Mutations in a minibinder against a bacterial nuclear transport factor 2 family protein

The binder covered a pocket lined with aromatic residues, and the adjoining rim of hydrophobic and charged side chains, on a bacterial nuclear transport factor 2 family protein. Helices 1 and 3 of the 66-residue minibinder lay against the rim, and its C-terminal tail reached into the pocket. All structures and binding outcomes here were predicted by a model, not measured.

Target sequence: MRPTVETLIKQAYTAFNNRDIDAVLMLMTPDVHWPNGWEGGYVEGHDDVRAYWTRQWKELDPYVQPISIHQREDEKIVVNVRQQVKDKHGKPLFNGMVKHIYTIESGLIKSMEIEY

Starting binder sequence: NMTPAEKLAYAKRLLKRLLRPYLRSDDPDARRDAQEAIDRIELQDDEDVVFDIGRRVFAKHGPDVG

Predicted starting complex, target first:
Amino acid sequence: MRPTVETLIKQAYTAFNNRDIDAVLMLMTPDVHWPNGWEGGYVEGHDDVRAYWTRQWKELDPYVQPISIHQREDEKIVVNVRQQVKDKHGKPLFNGMVKHIYTIESGLIKSMEIEY
Amino acid sequence: NMTPAEKLAYAKRLLKRLLRPYLRSDDPDARRDAQEAIDRIELQDDEDVVFDIGRRVFAKHGPDVG
């Protein structure tokens, strides 16, 4: 795994936790394929990702910590993530581990998949 | 500030919305647990119980809101 890919992934989580949509989108291809874990299905491209996260953050307060990052034999990037989710009033909803599987294209995030 | 009735309605709306994707899960246990949770939530009159019902599904089957 190239050091710049690890930095890219860490920057994406930092920007998400800071609610800096523009910073996260700059790390993604224009046609990014991203899971809509909150509502089901997927979103495609920057405008749809922005709309999805904007809706999500009106109701939820997620915090996502990359615990480990490694490259799989098929070159996809596996991130083990501690995910802590509260509602917007601070009531806890979830605290646990999930896996995020990234496909990188031309130094940018092309897609993500959730593995349980 | 929300009234107790408004808090209950909010909790039911939120938790049912978060449970809905599980109804389409490839895991039949997740589909069953989510439907049972939604049905139970409709019958509650206590906000804290609504949250507890949802949390149990999330703890077992894992949400992802990233």

Round 1 paired Y10R with L14E in helix 1 and ranked worse than the starting design, which remained the current lead. Y10 had hydrogen-bonded to target D87, whereas arginine bonded to target H89. Glutamate 14 placed a negative charge beside that same D87. Repulsion was a plausible cause, although the two mutations were not separated.

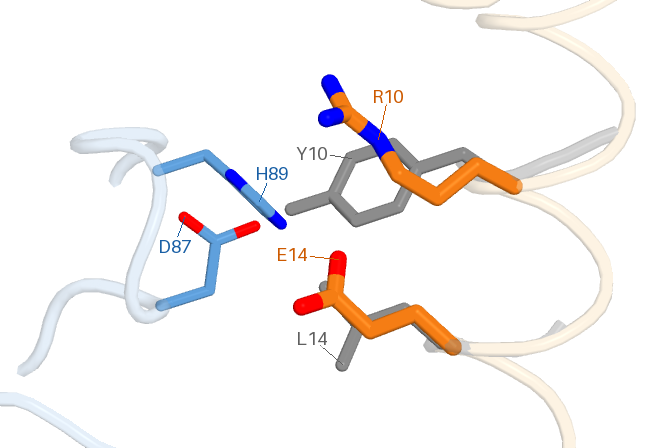
Y10R and L14E near target D87 and H89, with the old binder laid onto the new pose, old side chains in gray, new ones in orange and target residues in blue. Only one of the repeated predictions is pictured each time, with dashes for its possible hydrogen bonds; the description keeps to bonds found in a majority of the models.

In round 2, the tail mutation P63Y was predicted to boost binding and became the current lead. Proline had touched only target F94. Tyrosine lay against both V85 and F94 of the target, and its backbone hydrogen-bonded to target Q83. The ring probably covered this hydrophobic patch more fully, and removing proline may have freed the tail to adjust.

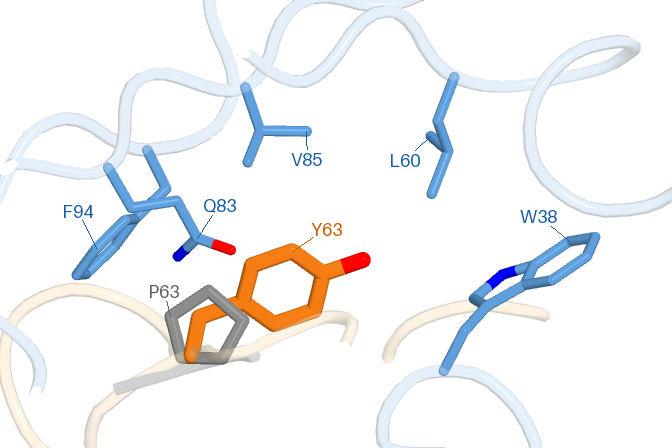
P63Y with target Q83, V85 and F94.

Round 3 tried V65N, also in the tail, and left predicted binding essentially unchanged, so it was not kept. Asparagine retained backbone hydrogen bonds to target G37 and Y52, lost those to W38 and Q83, and traded contact with target P62 for W38. Reliance on backbone bonding may explain why a polar side chain was tolerated.

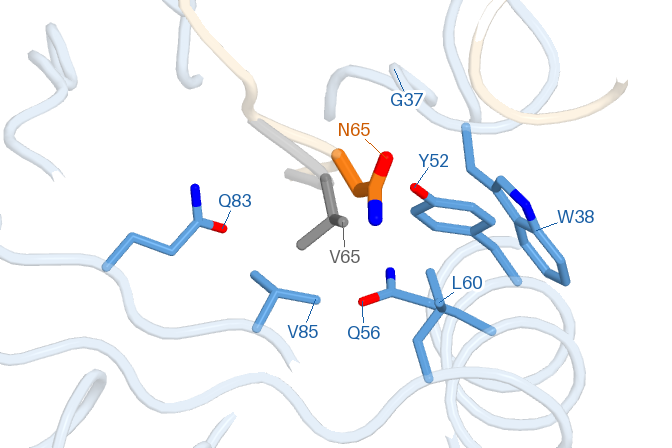
V65N among target G37, W38, Y52, Q56 and Q83.

L18M in helix 1 brought a predicted loss in round 4. Leucine had rested against target W38, L60 and L93, while methionine kept only the latter two, and binder F58 also lost target L93. The branched leucine seemed a better fit against the tryptophan.

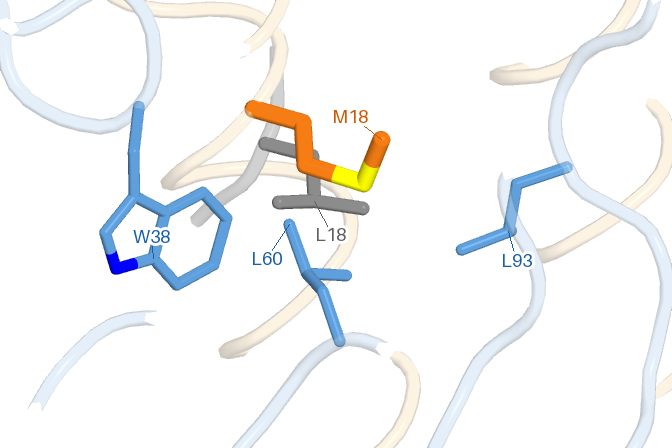
L18M beside target W38, L60 and L93.

Round 5 introduced L14I in helix 1, and the variant was far less likely to bind, by the model. Leucine had leaned on target D87, but with isoleucine the binder could not be placed reliably. Branching next to the backbone may have disturbed the helix or its packing, though there were no dependable contacts to check this against.

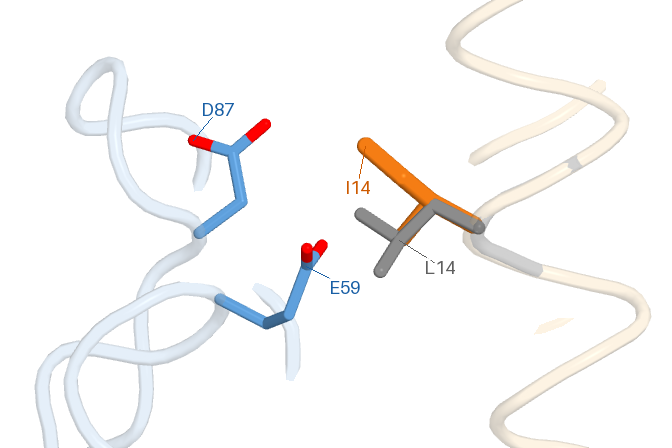
L14I laid onto the earlier design's pose, near target E59 and D87.

A59S in helix 3, tested in round 6, ranked level with the current lead and was not retained. Alanine and serine both merely grazed target F94, so the added hydroxyl apparently had little to gain or disrupt.

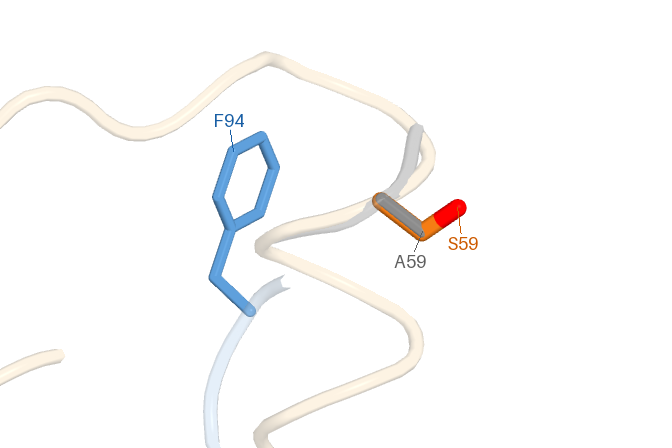
A59S near target F94.

Round 7 combined R17E in helix 1 with F51Y in helix 3 for a predicted gain, and both were carried forward. Tyrosine preserved the ring's contacts with target D87, K91 and L93 and added a hydrogen bond to D87, while binder Y10 lost its own bond to that residue. Glutamate 17 gave up arginine's salt bridge to target E39 and most of its contact with target W38. Neither mutation could be credited alone.

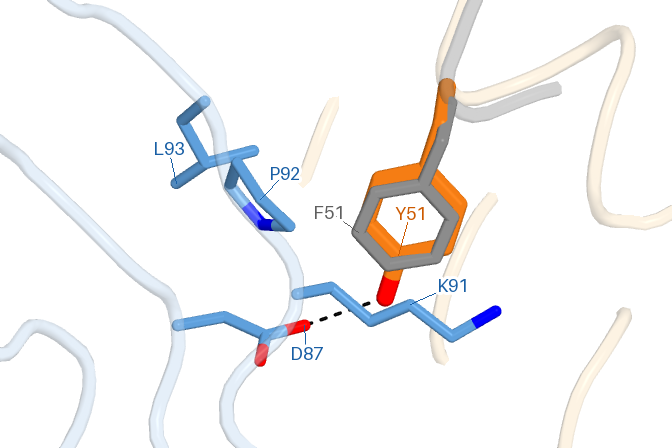
F51Y with target D87, K91, P92 and L93.

In round 8, Y10W and L14I together ranked far worse. In the current lead, these helix 1 positions had met target K88 and H89, and target D87, respectively; the variant yielded no trustworthy arrangement of the complex. L14I had already done this alone and may have been sufficient, leaving the effect of tryptophan unknown.

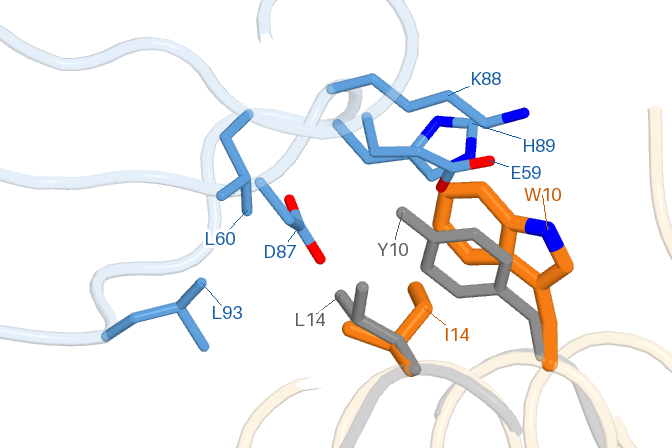
Y10W and L14I laid onto the earlier design's pose, near target D87, K88 and H89.

L18G, in round 9, was predicted to weaken binding severely. Leucine had contacted target W38 and L60, and without it the model found no convincing binding position. Glycine removes the hydrophobic side chain and tends to destabilize helices, and either effect could have contributed.

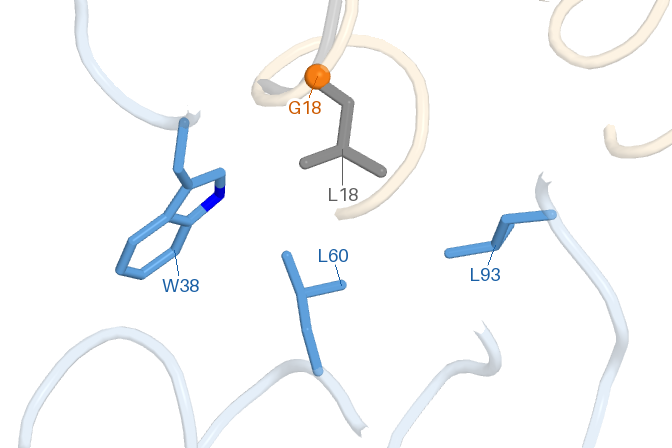
L18G laid onto the earlier design's pose, beside target W38, L60 and L93.

Round 10 changed the binder's C-terminal residue with G66M, which was predicted to strengthen binding and gave a new current lead. Glycine had offered only backbone hydrogen bonds. Methionine kept those to target W34 and W53, lost the one to Q56, and settled its side chain among target Y13, F16, W34, V64 and H100. Filling this largely aromatic pocket was the likely benefit. Elsewhere, binder D64 gained a hydrogen bond to target Q83, and binder L18 lost contact with target W38.

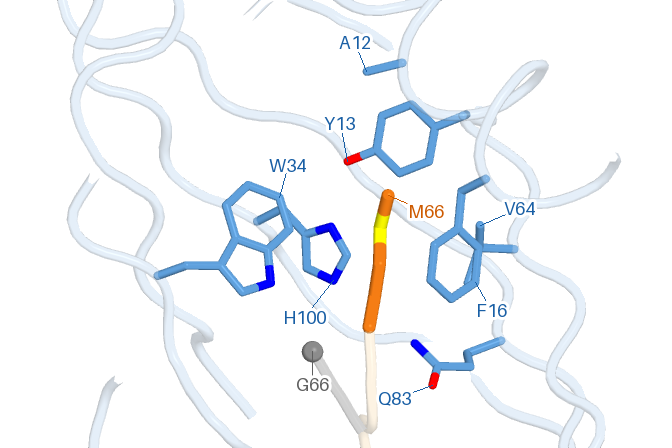
G66M among target Y13, F16, W34, V64 and H100.

The reversion Y51F in round 11 made no appreciable difference to the ranking, and tyrosine stayed. Phenylalanine held the same contacts with target D87, K91 and L93, while the hydrogen bond to D87 passed back to binder Y10. In this background, the ring seemed to matter more than its hydroxyl.

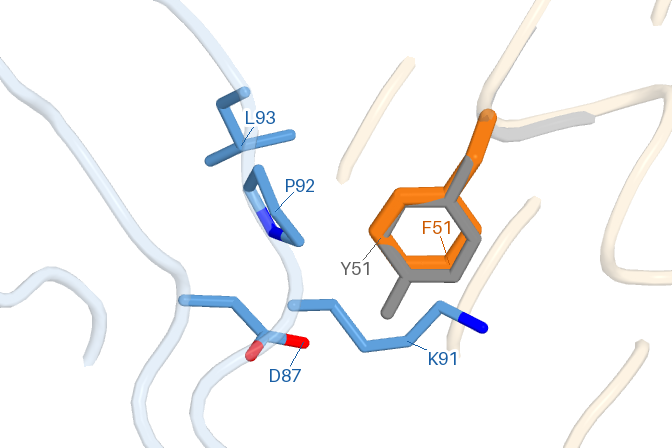
Y51F with target D87, K91, P92 and L93.

Round 12 tested M66L at the tip of the tail and was predicted to diminish binding. Leucine kept methionine's aromatic neighbors and backbone bonds but no longer reached target V64, and binder D64 lost its bond to target Q83. The longer, more flexible methionine probably suited the pocket's depth better.

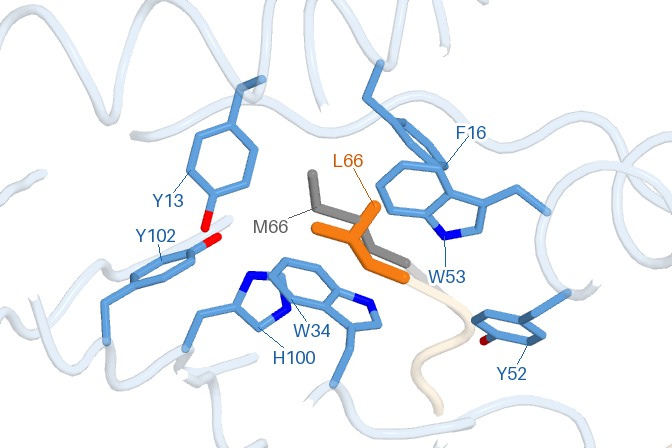
M66L among target Y13, F16, W34, W53 and H100.

L14H in helix 1 and Y63W in the tail produced a large predicted loss in round 13. Histidine only skimmed target D87, where leucine had made steady contact, and the salt bridge from binder R13 to target E59 disappeared. Tryptophan added target L60 and L93 to tyrosine's contacts. Earlier results cast suspicion on position 14, but a cost from the bulkier ring could not be excluded.

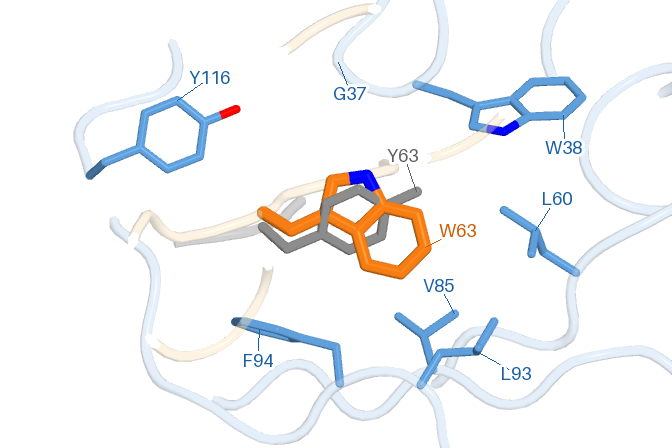
Y63W with target L60, V85, L93 and F94.

Round 14 made two mutations in helix 3, D48E and F58E, and ranked far below the current lead. Position 48 kept its salt bridge to target K91, whereas glutamate 58 largely lost phenylalanine's contact with target L93. A charge facing the target's hydrophobic L93 and F94 was the likelier cause, though it was not tested alone.

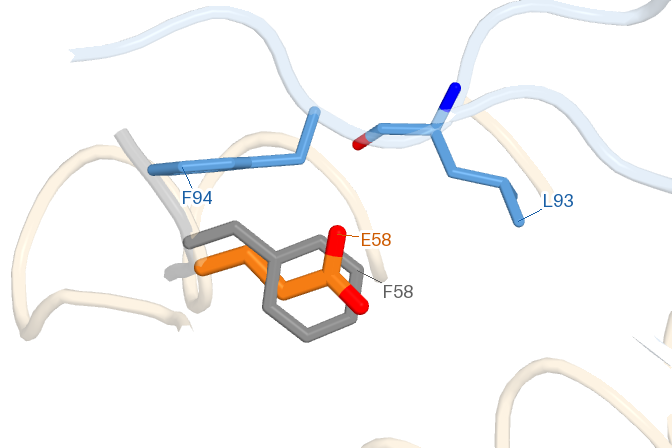
F58E beside target L93 and F94.

R24I in helix 1 was neutral by prediction in round 15 and was not adopted. Arginine had hydrogen-bonded to the backbone of target E39, and isoleucine made no consistent contact, suggesting that this bond contributed little.

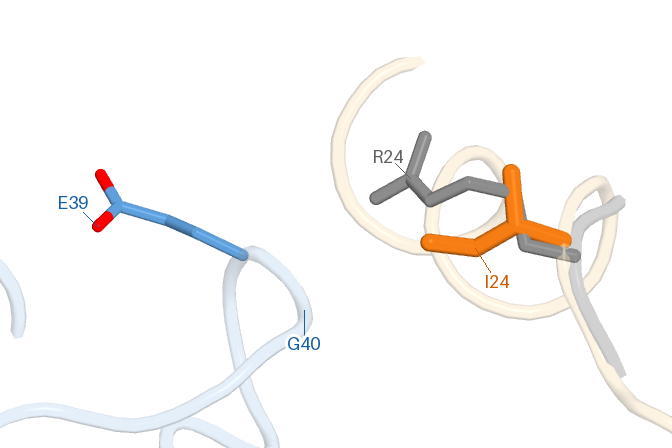
R24I near target E39 and G40.

With L15R in helix 1, the round 16 variant was much less likely to bind, by the model. Arginine still touched target L93, as leucine had, and formed a salt bridge with target D87. However, binder L14 lost its contact with D87, binder Y51 its hydrogen bond to it, and binder E47 its salt bridge to target K91. The new ion pair apparently did not repay the disruption around it.

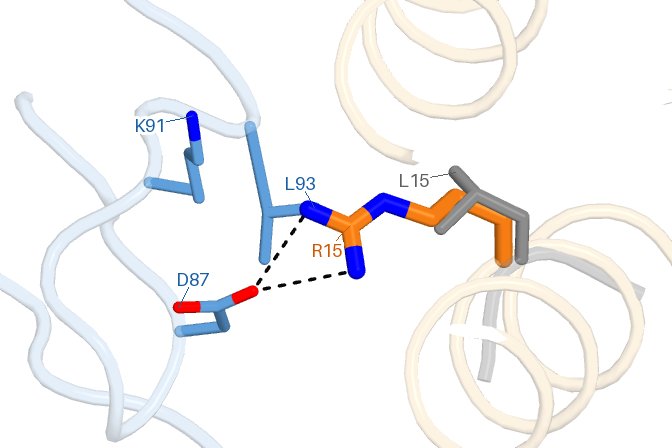
L15R with target D87, K91 and L93.

Round 17 repeated L18M, which now ranked about equal to the current lead and did not replace it. Methionine kept leucine's contact with target L60 and added L93. Unlike in round 4, leucine had no contact with target W38 to lose, which may explain the milder outcome.

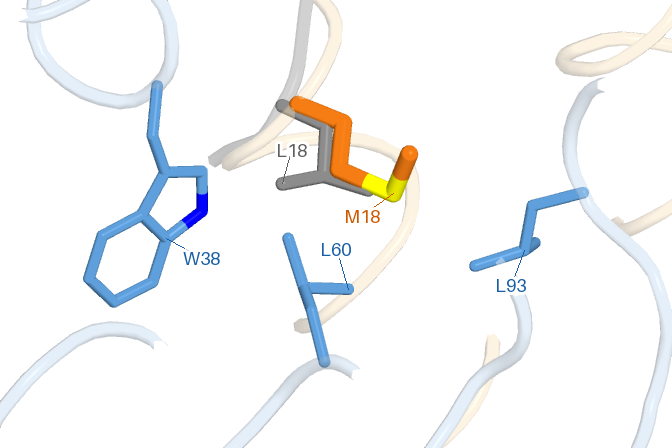
L18M near target W38, L60 and L93.

The best design overall came from round 10 and carried R17E, F51Y, P63Y and G66M. It ranked far better than the starting design, and its interface was predicted with confidence.

Final binder sequence: NMTPAEKLAYAKRLLKELLRPYLRSDDPDARRDAQEAIDRIELQDDEDVVYDIGRRVFAKHGYDVM

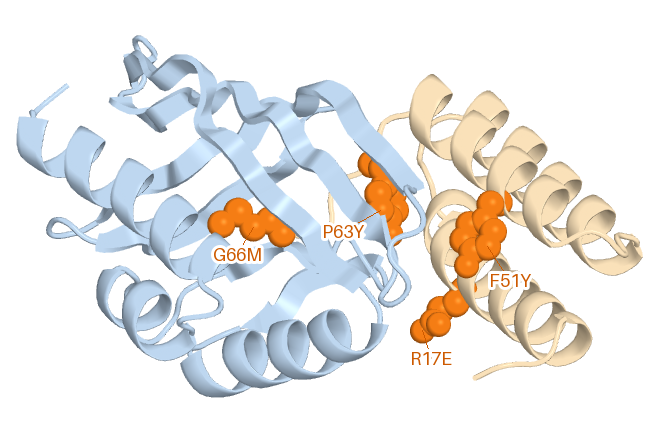
The whole final complex, with the target pale blue, the binder pale orange and side chains that differ from the start as orange spheres.

The predictions favored a binder whose tail filled the target's pocket. Methionine at binder position 66 did better than glycine or leucine among target Y13, F16, W34 and V64, and tyrosine at 63 did better than proline against target V85 and F94. Between them, binder D64 hydrogen-bonded to target Q83 and H100, while position 65 bonded through its backbone and accepted valine or asparagine. Along the rim, the favored binder presented leucines at 14, 15 and 18 and aromatic rings at 51 and 58 to target L60, D87 and L93, with acidic residues at 47 and 48 facing target K91.

The predictions argued against isoleucine at binder position 14, arginine at 15, glycine at 18 and, less directly, glutamate at 58. Every variant that replaced binder L14 ranked lower, so the predictions favored leaving that leucine in place even though it made little direct contact with the target.